Target, a DUF6171 family protein from Eubacteriales (possibly a single domain of it): MKYICKRCMVFQEDEAELLPKIQSYIDTLDNSIKVHETIYQERLQHCENCSDLINGICKHCGCFVLVRAIKRKLHCPHPKLPKW

Starting antibody Fv: VH: DVQLQESGPSLVKPSQTLSLTCSVTGDSISEYAWSWIRKFPGNRLEYMGYVFMFDYTNYNPSLKSRISITRDTSKNQYYLDLNSVTTEDTATYYCANFAKSYWGQGTLVTVSA VL: DIVLTQSPATLSVTPGNSVSLSCRASQSVGTSLHWYQQKSHESPRLLIKFADTLQSGIPSRFSGSGSGTDFTLSINSVETEDFGMYFCQQDDTYPFTFGGGTKLEIK

The predicted pose of the binder on its target:
């Protein structure tokens, strides 16, 4: 399956190198803190359509959404209208 | 409770390197951008730069190649090195995370012969 | 670099009165404009994020408005604890920049 959120993978100058680094980092995280892949893709779909996503980073938390959206205990950081 | 604490010398001679450490407790530095800001006499604030995940950095062009910001995630610390200082680098230096609104208390560094 | 021009440089006010502080950007920053308070011997404290979003723990007498190039911080019924420096800061365009500040002082 192709990534649902292309905008989640954009970082200005290093796009080709960024995704492997993020995936490697995610692989080091304990599986118990990660959401199921279905939930992960649903969260990322919301970020694809969000105007507050800039270069793969959500302006509300300052974090790569690919890293934040996999964490089971976190939710969309929007202060008033969280999408997920 | 998250705390940021700057440490380093309070007096540096011209032409030397100003080196500061920010120690972070209560949160991990791994996933966020961590910044250095300075306040000059006269209350002017200048954003100096940040270090981010995978050691990506972004520096204020006004500091040219004089600045280096690095991190050690195993110590939960990040660092400022400002080379070739002059008296115009006298300022209070802050470490900060803007997204989470964390600020250190600031440390005054005086550059004087 | 985006220049943020704050006015007035100093604002003297009697407690109980209301004030407005101005921040003008040299080019549009959208809503990526934030307001800080800094009292003597303290670190900056975030009051308003994204032009109008009041931060947790900040009294409701503070409010923000604006977008693009013209922004306002309003303090309704100023209290003695409100005196100090106020800075706007933009993070729309790198390098991030601060305004020159407005000093709010007792009249």

The site combined a helical face, including Leu18, Tyr25 and Val67, with loops around Gln12, from Ser51 to Phe64, and from His78 to Lys80. Numbering runs sequentially along each chain. Antibody residues are labelled heavy or light, and unlabelled residues belong to the target. All structures and outcomes were computed, and none was confirmed by experiment. Each mutant was compared with its parent, the best design up to that point.

## Heavy 31 and light 50

With heavy Glu31 to Gln and light Phe50 to Leu applied, predicted binding was greatly reduced. In CDR-H1, the glutamate had formed a salt bridge with Lys71 and a hydrogen bond to Tyr25, while the CDR-L2 phenylalanine had rested on Lys59 and His60. The mutant could not be placed reliably on the target, so losing the charge, the ring or both may have been responsible.

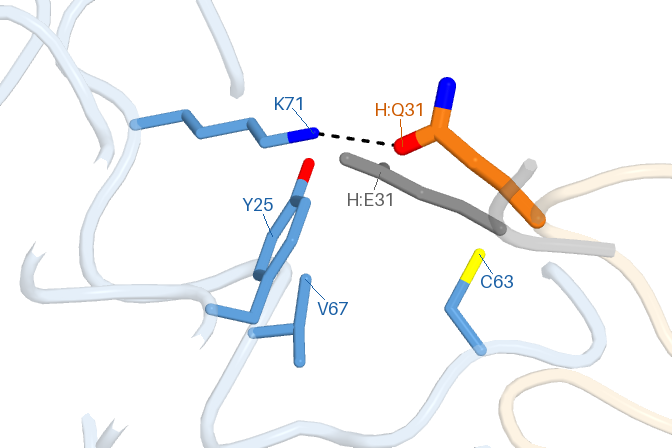
Heavy Glu31 to Gln near Tyr25, Val67 and Lys71, with the old side chain gray, the new one orange and target residues blue. Each close-up shows one of several predicted models, with close polar atoms joined by dashes; the text follows the consensus of the predictions, so the two can differ.

## Light 50

The binder was altered by light Phe50 to His, and its modelled grip loosened. Histidine still touched His60 but no longer Lys59. The smaller, more polar ring probably covered the lysine's aliphatic stem less well.

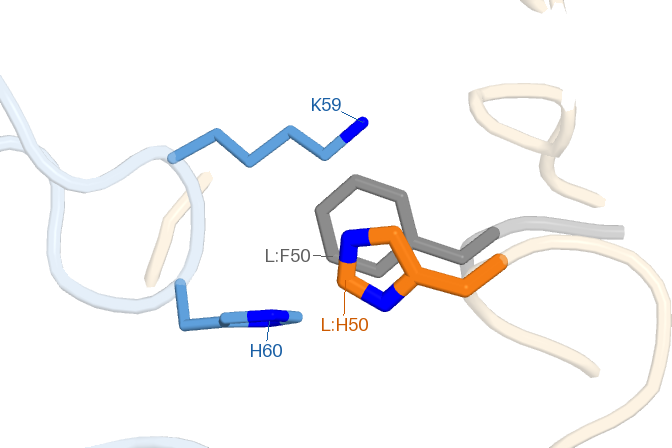
Light Phe50 to His beside Lys59 and His60.

## Heavy 28 and light 53

For heavy Ser28 to Asp with light Thr53 to Glu, predicted engagement intensified greatly, and this mutant became the parent. Heavy 28 made no lasting contact in either form, and the CDR-L2 glutamate only brushed His60, His78, Pro79 and Lys80. Elsewhere, hydrogen bonds appeared between the backbones of heavy Ala33 and Gly62, and from heavy Tyr50 to Asn55. Added negative charge may have suited the lysine-bearing site, but neither substitution could be credited alone.

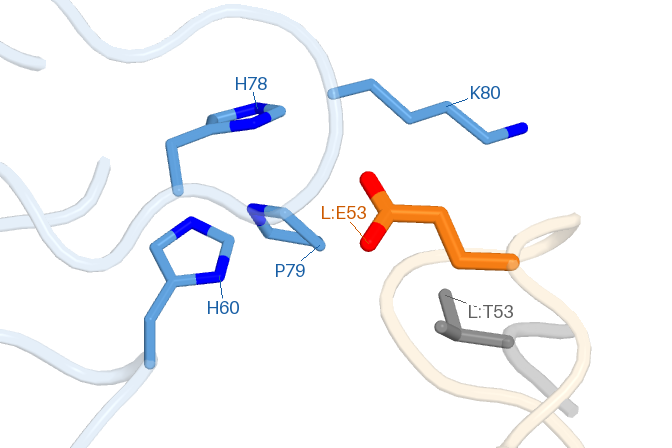
Light Thr53 to Glu near His60, His78, Pro79 and Lys80.

## Heavy 57 and light 32

The result for heavy Thr57 to Tyr with light Ser32 to Trp was a sharp deterioration in computed binding. The tyrosine newly reached Gln12, and the CDR-L1 tryptophan lay against Asp52, Lys59 and His60. However, the serine's hydrogen bond to Lys59 was gone, and heavy Tyr50 left Asn55 and Ile57. The added bulk seemed to displace more useful interactions.

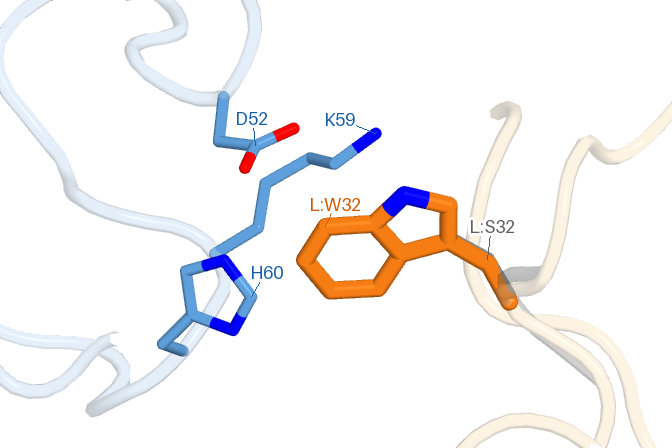
Light Ser32 to Trp with Asp52, Lys59 and His60, the old binder superimposed on the new pose.

## Heavy 50 and light 53

Incorporating heavy Tyr50 to Glu and light Glu53 to Arg reduced predicted affinity. The CDR-H2 tyrosine had bonded to Asn55 and covered Ile57, and glutamate did neither. Arginine merely grazed His78. Either uncovering a hydrophobic residue or bringing positive charge near Lys80 could have been costly.

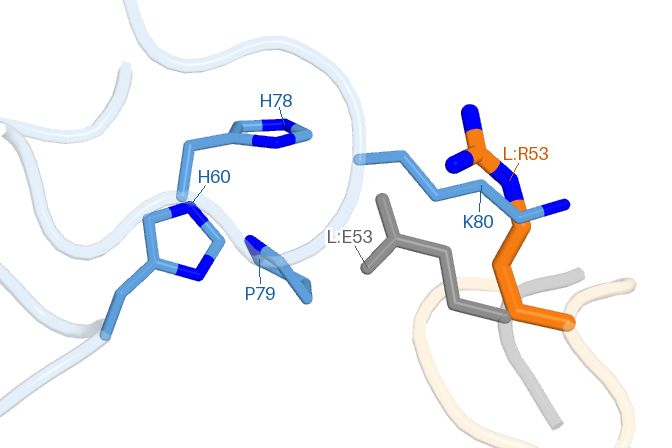
Light Glu53 to Arg near His60, His78, Pro79 and Lys80.

## Light 50 and 91

With light Phe50 to His and light Asp91 to Tyr applied, modelled binding fell steeply. Histidine touched His60 and Pro79 but gave up Asp52 and Lys59. In CDR-L3, tyrosine still met Lys59 but lacked the aspartate's charge and backbone hydrogen bond. Since the histidine alone had been unfavorable in an earlier parent, both changes plausibly weakened the hold on this lysine.

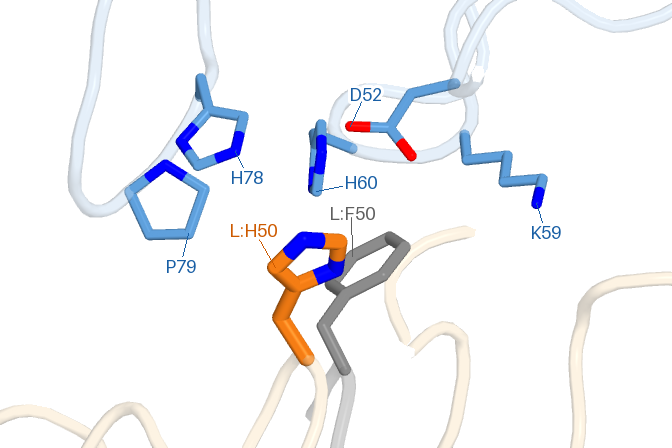
Light Phe50 to His among Asp52, Lys59, His60, His78 and Pro79.

## Heavy 32 and light 96

The parent was altered by heavy Tyr32 to Val and light Phe96 to Trp, and its predicted grip slackened. Valine preserved the contacts with Gly62 and Cys63, but both light 96 and heavy Phe98 lost touch with Ile54. The larger indole may have fitted poorly there, although the valine could not be cleared of a role.

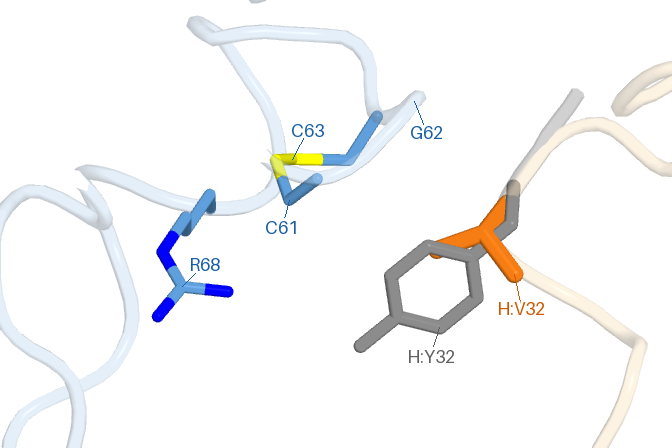
Heavy Tyr32 to Val beside Cys61, Gly62, Cys63 and Arg68.

## Heavy 31 and 32

In the mutant combining heavy Glu31 to Asp and heavy Tyr32 to Glu, computed engagement faded severely. No trustworthy complex emerged, leaving no new contacts to examine. One possibility was that a carboxylate poorly replaced the ring lying against the uncharged Gly62 and Cys63.

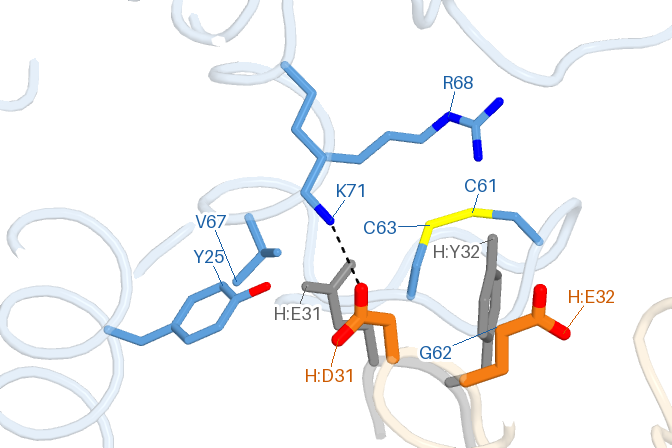
Heavy Glu31 to Asp and heavy Tyr32 to Glu near Tyr25, Cys61 to Cys63, Val67, Arg68 and Lys71.

## Heavy 52

For heavy Phe52 to Ala, predicted binding improved, and the mutant became the new parent. The CDR-H2 ring had touched Val10, Ile57 and Phe64, whereas alanine met only Phe64. Its neighbors made new contacts, heavy Phe54 with Val67, heavy Tyr56 with Phe64 and heavy Ala33 with Gly62, although heavy Glu31 and heavy Tyr32 shed some. Removing bulk apparently let the surrounding residues seat better.

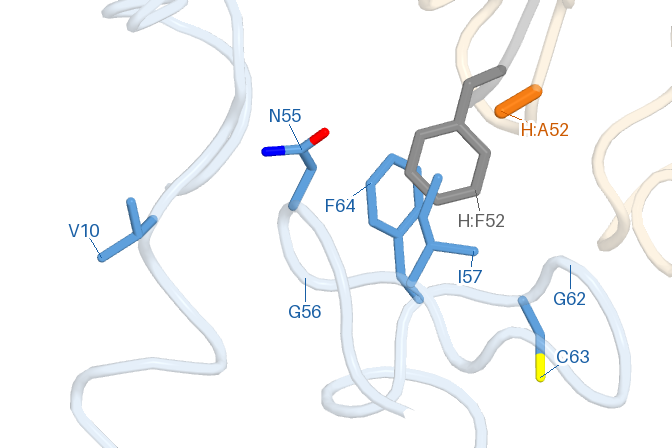
Heavy Phe52 to Ala with Val10, Ile57, Gly62 and Phe64.

## Light 31

Incorporating light Thr31 to Phe did not appreciably alter predicted affinity, and it was not retained. Neither residue engaged the target consistently, so this CDR-L1 position seemed to offer a ring nothing to bury.

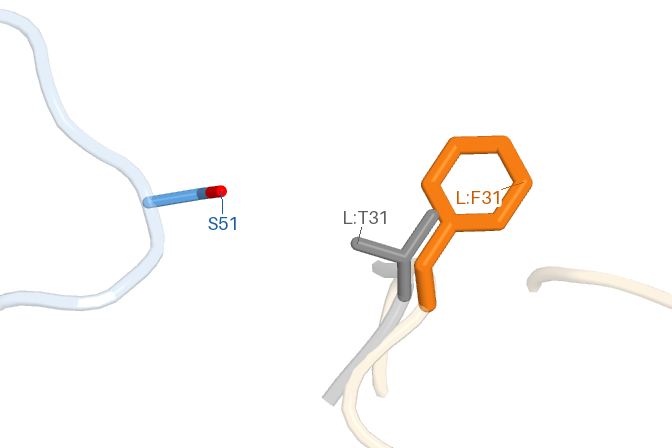
Light Thr31 to Phe near Ser51.

## Heavy 52 and light 92

With heavy Ala52 to Pro and light Asp92 to Phe applied, binding was predicted to be reduced. Proline regained Ile57, but heavy Tyr56 lost Phe64, recalling the arrangement with phenylalanine at heavy 52. Light 92 only skimmed Ile54 and Lys59 in either form. A crowded or stiffened CDR-H2 was one explanation, and the loss of an acid near Lys59 another.

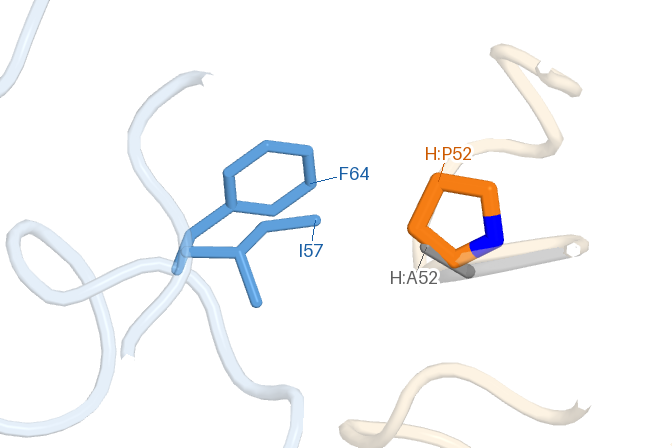
Heavy Ala52 to Pro beside Ile57 and Phe64.

## Light 53

The binder was altered by light Glu53 to Thr, restoring the original residue, and its modelled grip stayed much as it was. A hydrogen bond to His78 was exchanged for contact with Lys80. The glutamate remained in the parent but appeared dispensable in this background, leaving the source of the earlier large gain unresolved.

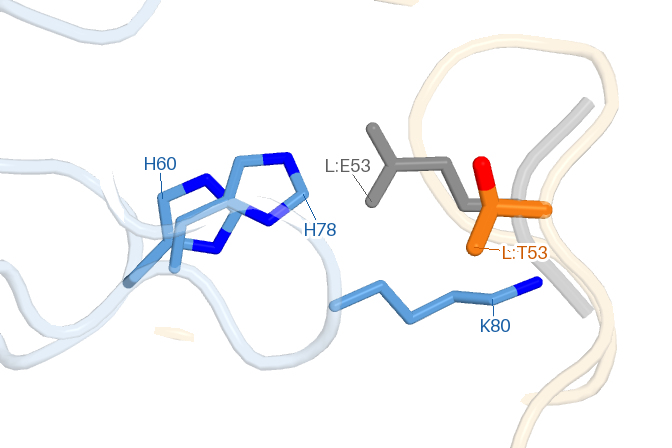
Light Glu53 to Thr near His60, His78 and Lys80.

## Heavy 56 and light 54

For heavy Tyr56 to Phe with light Leu54 to Tyr, predicted engagement remained steady, and the parent was kept. Phenylalanine stayed against Leu18 and Phe64 but could not donate the hydrogen bond to the Gln12 backbone. Light 54 also lost its backbone hydrogen bond to Lys80. Neither bond seemed essential.

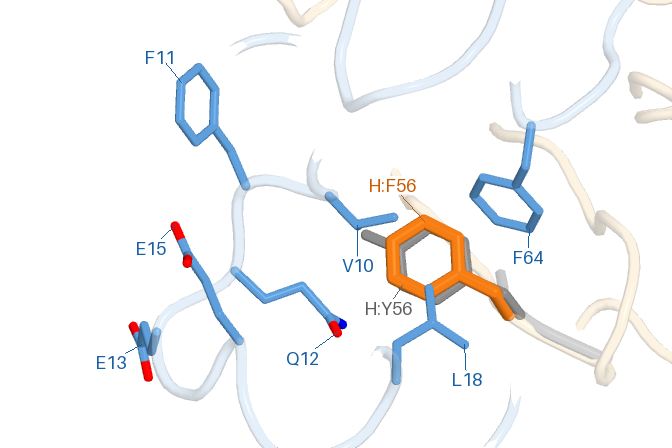
Heavy Tyr56 to Phe with Val10 to Glu13, Leu18 and Phe64.

## Heavy 31

For heavy Glu31 to Asp alone, computed binding held steady, and the substitution was not adopted. The shorter acid kept the Lys71 salt bridge but lost the hydrogen bond to Tyr25, suggesting that charge mattered more than reach. Despite the different parent, this pointed to heavy Tyr32 to Glu as the likelier cause of the earlier collapse.

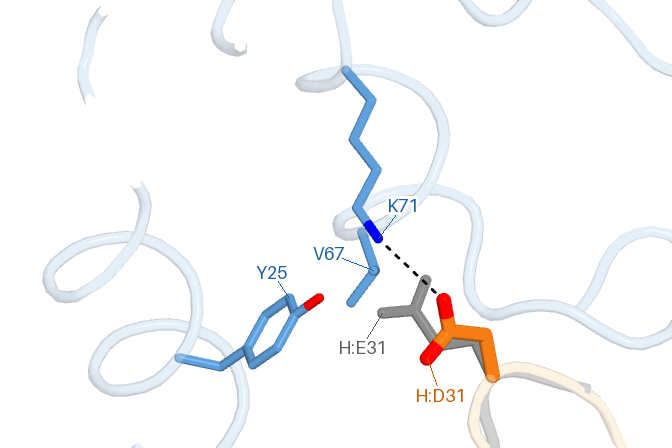
Heavy Glu31 to Asp near Tyr25, Val67 and Lys71.

## Heavy 99 and 100

Incorporating heavy Ala99 to Ser and heavy Lys100 to Ser left predicted affinity about the same, and the parent stood. Heavy 99 went from glancing contact with Lys59 and His60 to resting on His60, while heavy 100 stayed disengaged. This stretch of CDR-H3 appeared tolerant of small polar residues.

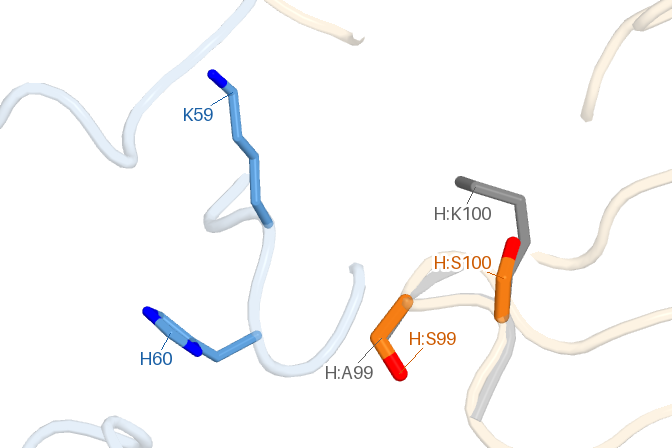
Heavy Ala99 to Ser and heavy Lys100 to Ser near Lys59 and His60.

## Heavy 98 and light 54

With heavy Phe98 to Asp and light Leu54 to Trp applied, modelled binding was reduced. The CDR-H3 ring had nestled among Ile54, Ile57, Lys59 and Gly62, and aspartate held none of them. Tryptophan lost the backbone bond to Lys80, but a similar loss had been tolerated with tyrosine, so the missing hydrophobic ring was the likelier cause.

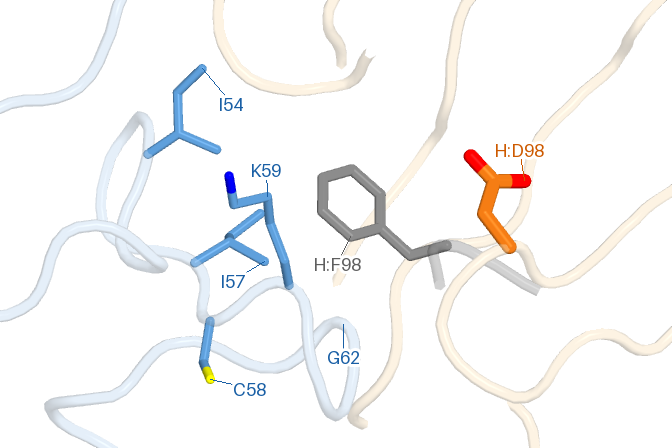
Heavy Phe98 to Asp among Ile54, Ile57, Cys58, Lys59 and Gly62.

## The final design and the site's preferences

The best design carried heavy Ser28 to Asp, heavy Phe52 to Ala and light Thr53 to Glu. It was predicted to bind far better than the starting antibody, with a confidently modelled interface.

Final sequence: VH: DVQLQESGPSLVKPSQTLSLTCSVTGDDISEYAWSWIRKFPGNRLEYMGYVAMFDYTNYNPSLKSRISITRDTSKNQYYLDLNSVTTEDTATYYCANFAKSYWGQGTLVTVSA VL: DIVLTQSPATLSVTPGNSVSLSCRASQSVGTSLHWYQQKSHESPRLLIKFADELQSGIPSRFSGSGSGTDFTLSINSVETEDFGMYFCQQDDTYPFTFGGGTKLEIK

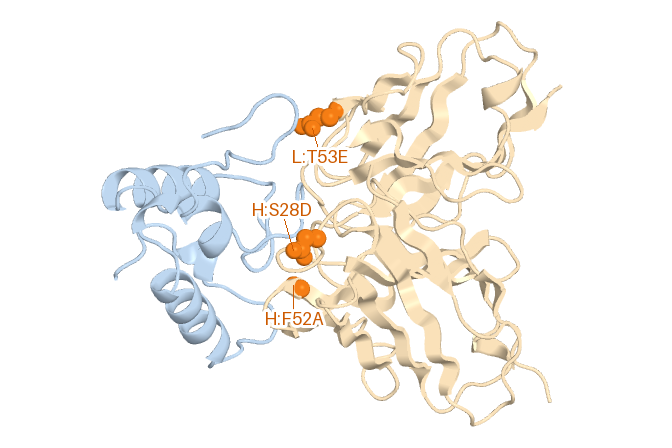
The final complex, with the target pale blue, the binder pale orange and side chains differing from the start as orange spheres.

The predictions favored hydrophobic coverage of both parts of the site. Heavy Met53 and heavy Phe54, never varied, lay on the helical face and Phe64, joined by an aromatic ring at heavy 56. Alanine at heavy 52 seemed to leave them room. On the loop, heavy Tyr50, heavy Phe98 and light Phe96 covered Ile54 and Ile57, while heavy Tyr32 lay against Cys61 and Cys63 and heavy Ala33 bonded to the Gly62 backbone.

The lysines appeared to want specific partners: either acid at heavy 31 for Lys71, and light Ser32, light Phe50 and light Asp91 around Lys59. The predictions disfavored histidine at light 50 and phenylalanine at heavy 52. Less certainly, because they were tested only in pairs, they argued against acids at heavy 32, 50 and 98, proline at heavy 52, and larger side chains at light 32, 91 and 96.